# Shaping a minibinder for a DUF1036 domain-containing protein

Target, a DUF1036 domain-containing protein from Actinomycetes: MELHFRNRYTSRVWVAIMFYSPDGCRDYGQWGTRGWWAIDPGGEAHVLNTSNRYAAFYAEAANGAVWTGPYGPMYVYQNAFDSCLNIGSTAARAVGTRLVDMNGYSRYYVNLTS

Starting binder, 78 residues: NRILRDAAREIRRMLEFFLDMMAQMIESFVDLLPNYEGDRELFERRRDRLRRNMRIHYDRFVRNVARVLRRAREELEQ

Two binder helices meet the site. Helix 1 lies across the target's strand residues M18, W31, Y54 and L99 and reaches its R26–Q30 loop. Helix 2 faces the target's P70–P73 loop, along with L85 and N86.

All structures and binding effects here are computed, not measured, and may be mistaken. Each design makes one or two replacements in the current lead, initially the starting binder.

## The middle of the site and the P70–P73 loop

Q: How is binding affected by Q24→S?

A: Positively, by a large predicted margin. Glutamine rests against target Y20 and W31 and makes a backbone hydrogen bond to Q30. Serine instead hydrogen-bonds to W31, while binder S28 gains a bond to the target's G29 backbone. The shorter side chain may let helix 1 settle better. This design becomes the current lead.

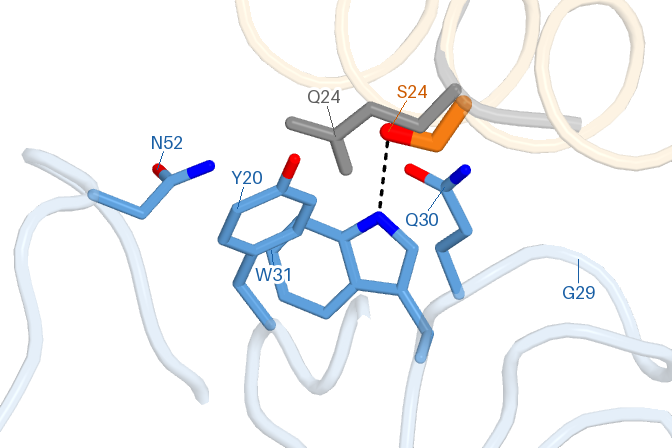
Q24→S near target Y20, Q30 and W31, with the old side chain gray, the new one orange and target residues blue. Dashes in these pictures mark polar contacts in a single prediction; the description keeps to bonds found in a majority of the models.

Q: Is H57→V positive, negative or null for affinity?

A: Strongly negative, the prediction says. On helix 2, histidine touches target L85 and hydrogen-bonds to N86. Valine's side chain cannot make that bond, a possible cause, but this design cannot be placed reliably on the target.

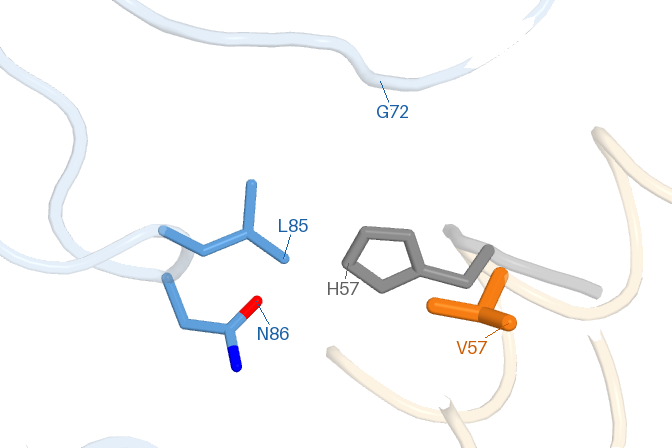
H57→V, overlaid on the earlier design's pose, near target G72, L85 and N86.

Q: Would ordering R60→D with N64→Y give me a better binder?

A: No, a far worse one is expected. Arginine lies along target Y71, G72 and P73, whereas aspartate only grazes that loop. Tyrosine still touches target P70, but both positions lose their hydrogen bonds to its backbone. Either replacement could be responsible.

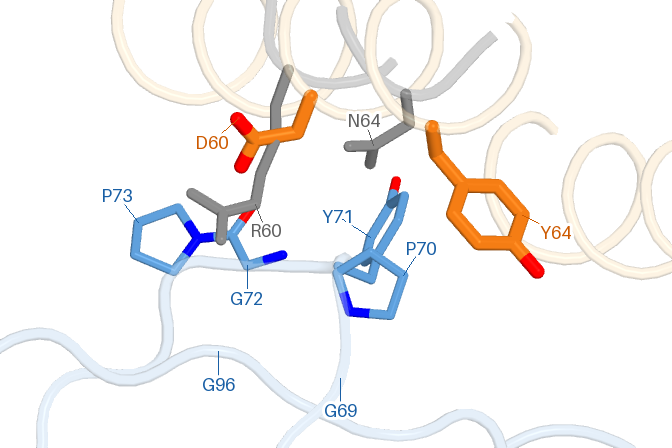
R60→D and N64→Y beside target P70, Y71, G72 and P73.

## Along helix 1

Q: My budget only covers improvements. Does F17→W with I56→Y qualify?

A: It doesn't; predicted binding drops sharply. Tryptophan keeps phenylalanine's target partners, M18, W31, Y54, Y71 and L99, and tyrosine on helix 2 meets target P73 more fully. However, binder R13 loses target L99, and binder S28 loses its bond to G29. The added bulk may shift the binder.

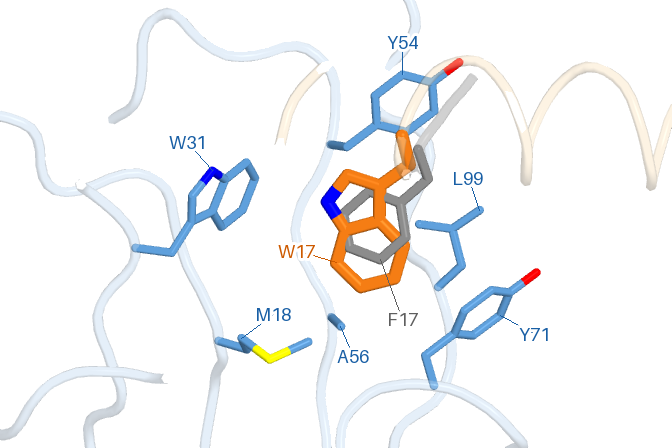
F17→W among target M18, W31, Y54, Y71 and L99.

Q: Is the M21→K design better, worse or the same as the current lead?

A: Much worse, as modelled. Methionine sits against target W31, and burying a charge there is plausibly costly. The lysine design has no dependable placement, so its contacts are unknown.

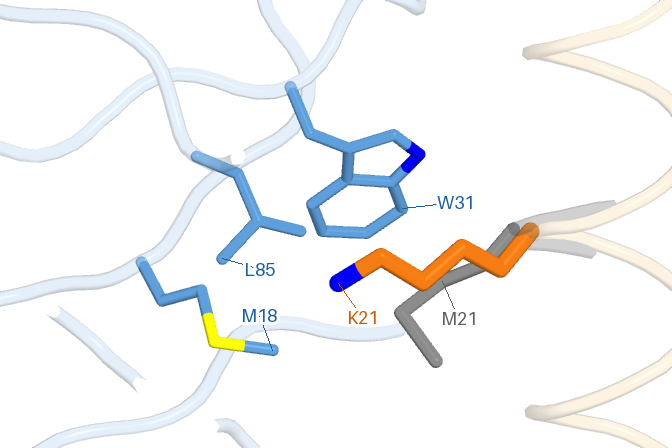
M21→K, overlaid on the earlier design's pose, near target M18, W31 and L85.

Q: Would L32→E be preferred over the current lead?

A: No, the lead is predicted to bind better. Leucine leans on target D27, while glutamate finds no lasting partner, perhaps because the two acids repel. Binder R60 also loses its bond to the target's P70 backbone.

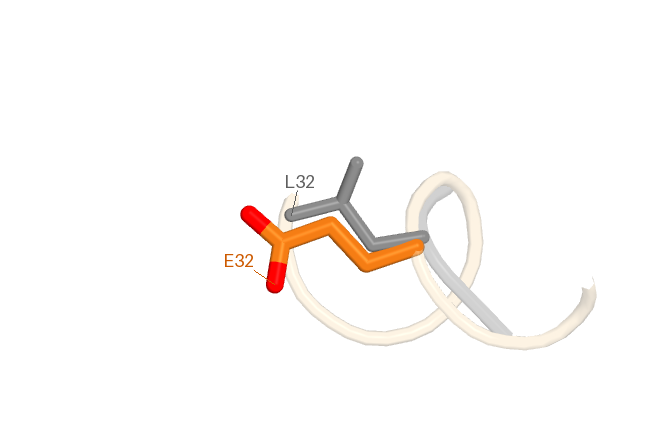
L32→E, with the old binder overlaid on the new pose and no target residue near enough to draw.

Q: How is binding affected by E16→W with M25→S?

A: Very negatively, in the prediction. Glutamate's hydrogen bond to target Y54 disappears, and tryptophan hardly meets that ring. Serine only brushes methionine's partner, target G29. Binder R46 and L50 gain loop contacts, but R49 loses its bond to the target's D27 backbone. The two replacements' effects cannot be separated.

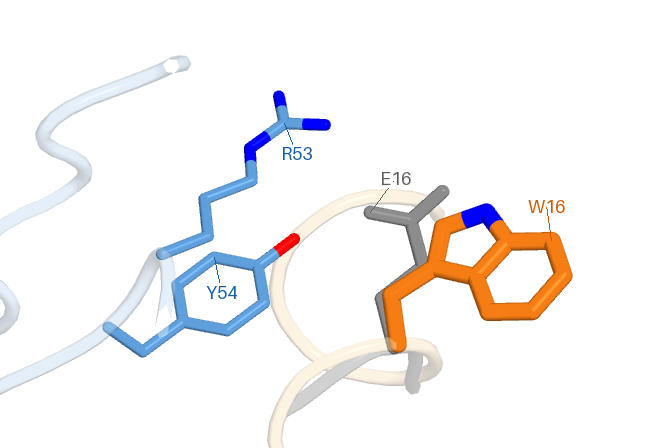
E16→W beside target R53 and Y54.

## The nonpolar surfaces and their rim

Q: How does M21→I with R60→F rate for affinity: positive, negative or null?

A: Positive, as computed. Isoleucine keeps target W31 and adds L85. Phenylalanine gives up arginine's hydrogen bond but spreads across target P70–P73 and G96, where prolines and glycines offer a ring a good resting surface. Broader nonpolar contact may explain the gain, though neither replacement is tested alone. Both enter the current lead.

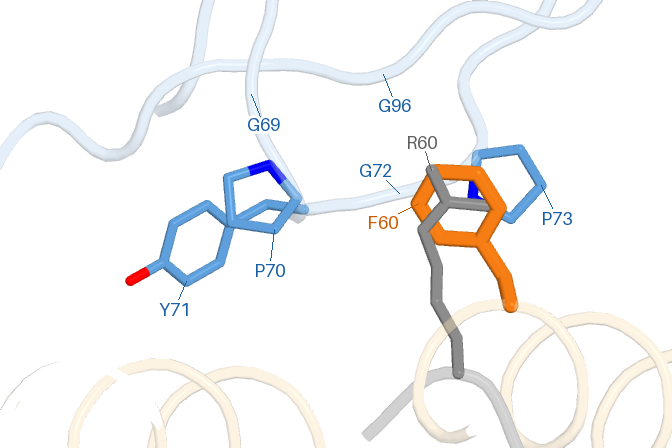
R60→F beside target P70–P73 and G96.

Q: Would ordering R13→P give me a better binder than I have now?

A: No, an equivalent one is predicted. Arginine only skims target Y71, L99 and D101, and proline skims the first two, so little contact seems at stake. Proline often disturbs helices, but no net penalty shows here. The lead keeps R13.

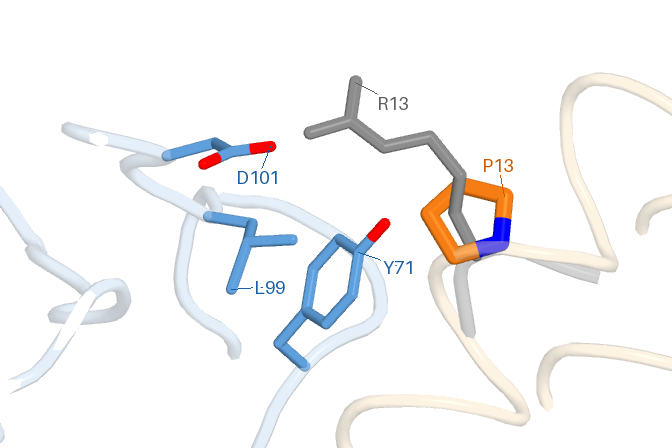
R13→P near target Y71, L99 and D101.

Q: Does E27→L with S28→T qualify as an improvement worth paying for?

A: It doesn't; modelled binding falls steeply. Leucine loses glutamate's contact with target Q30. Threonine touches target D27 but lacks serine's hydrogen bonds to the R26 and G29 backbone, and binder R46 and R49 lose salt bridges to D27. Together, the replacements appear to unsettle the fit against this loop.

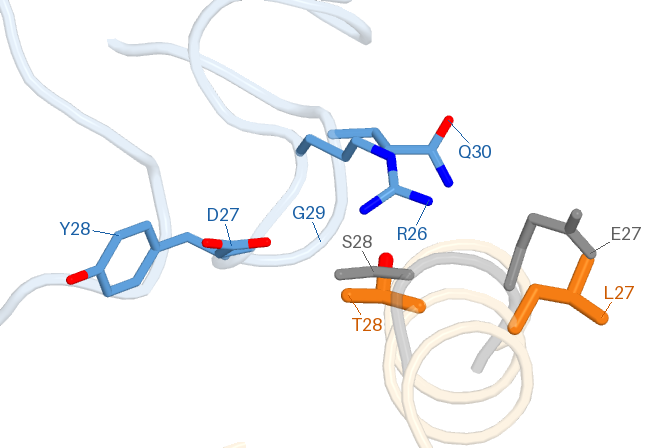
E27→L and S28→T along the target's R26–Q30 loop.

Q: Is the N35→K design better, worse or the same for binding?

A: The same, by prediction. Neither side chain holds a steady contact with the target, which probably explains the indifference. The current lead stays.

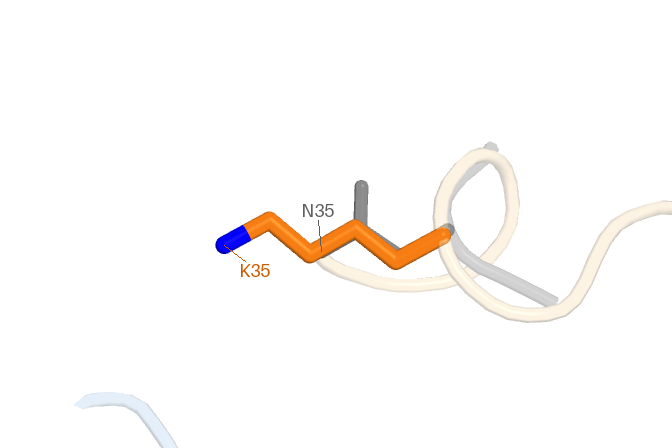
N35→K, with no target residue near enough to draw.

Q: Would D20→I with N35→K be preferred over the current lead?

A: Yes, it is expected to bind better. Aspartate scarcely reaches target Y54, while isoleucine nestles against both W31 and Y54, a natural setting for a nonpolar side chain. Lysine still has no steady partner and makes no difference alone, so D20→I probably supplies the gain. Both replacements carry forward.

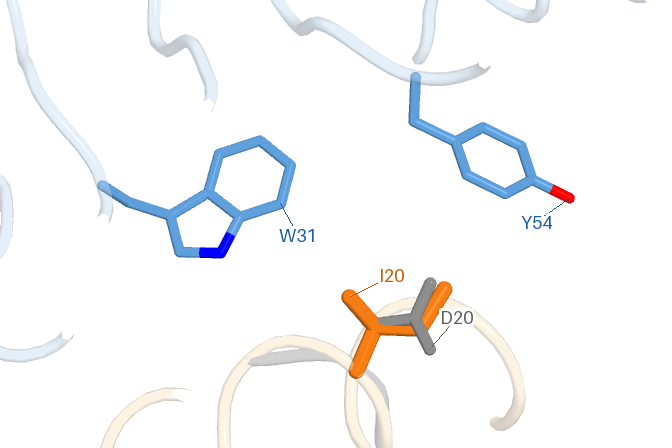
D20→I beside target W31 and Y54.

## Around W31 and the flanking loops

Q: How is binding affected by S24→A with L32→Q?

A: It isn't, really, as far as the prediction goes. Alanine loses serine's hydrogen bonds to target Q30 and W31 yet still touches Q30, and glutamine meets target D27 as leucine does. Small size may therefore matter more than hydrogen bonding at binder position 24. The lead is unchanged.

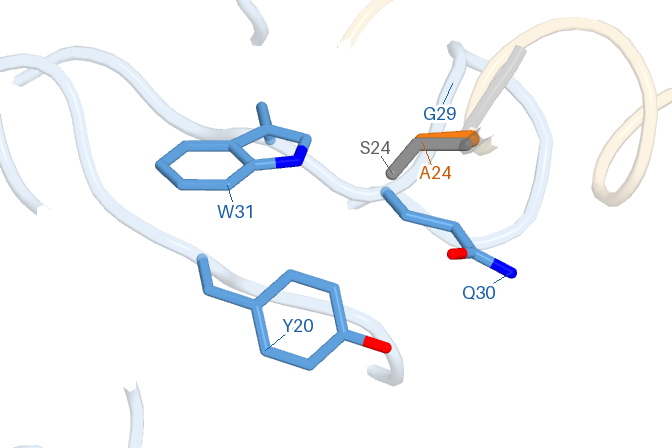
S24→A near target Y20, Q30 and W31.

Q: Is N53→Y with F60→V positive, negative or null for affinity?

A: Negative, by the computed result. Tyrosine keeps asparagine's contact with target N86 and adds a hydrogen bond to the G88 backbone. Of phenylalanine's broad footprint, however, valine retains only target G72. That lost coverage is a plausible cause, though the pairing leaves it unproven.

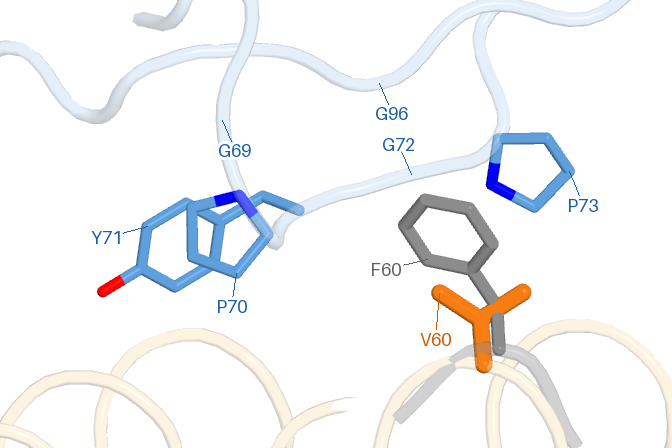
F60→V beside target P70–P73 and G96.

Q: Would ordering I20→R with I21→Y get me a better binder?

A: No, the prediction is for a much worse one. Arginine keeps target Y54 but loses W31. Tyrosine retains target W31 and L85 and even hydrogen-bonds to N86. Charge at binder position 20, crowding at 21, or both may outweigh that new bond.

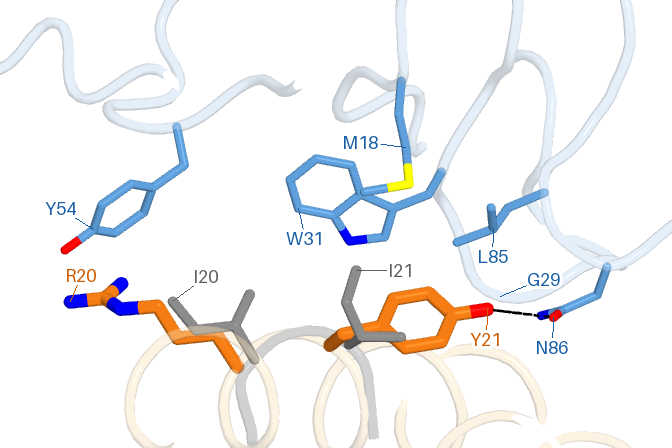
I20→R and I21→Y near target W31, Y54, L85 and N86.

Q: If I can only fund better binders, does I21→M with S28→Y qualify?

A: It doesn't; expected binding goes far down. Methionine reaches the same target residues as isoleucine, W31 and L85. Tyrosine touches target R26 and bonds to D27, but serine's bonds to the loop backbone vanish, and binder M25 and L32 lose contacts. A ring may be too large here, although methionine could contribute.

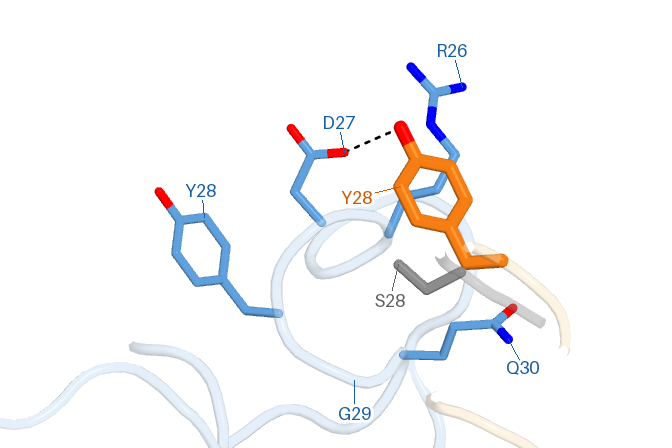
S28→Y against the target's R26–Q30 loop.

## What the target wants

The best design overall carries D20→I, M21→I, Q24→S, N35→K and R60→F, and is predicted to bind far better than the start, with a confidently modelled interface.

Its sequence: NRILRDAAREIRRMLEFFLIIMASMIESFVDLLPKYEGDRELFERRRDRLRRNMRIHYDFFVRNVARVLRRAREELEQ

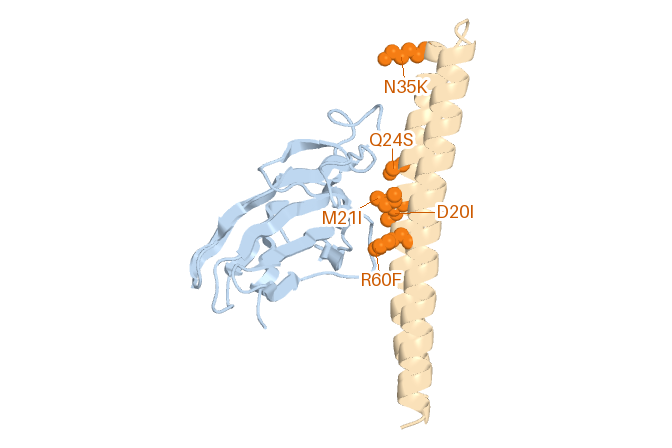
The whole final complex, with the target pale blue, the binder pale orange and side chains that differ from the start as orange spheres.

The predictions favor a nonpolar center on helix 1, with binder F17, I20 and I21 together covering target M18, W31, Y54, Y71, L85 and L99. Next to it they favor small side chains: serine, or apparently alanine, at binder position 24, and serine at 28 to bond with the target's loop backbone. On helix 2, they favor H57, which bonds to target N86, and an aromatic ring at position 60 across the target's P70–P73 loop. Binder positions 13 and 35 tolerate the replacements tried.

The predictions disfavor lysine at binder position 21, glutamate at 32 and valine at 57. Paired replacements also suggest, less certainly, avoiding larger rings at 16, 17, 21 and 28, charge at 20, threonine at 28, and short side chains at 60.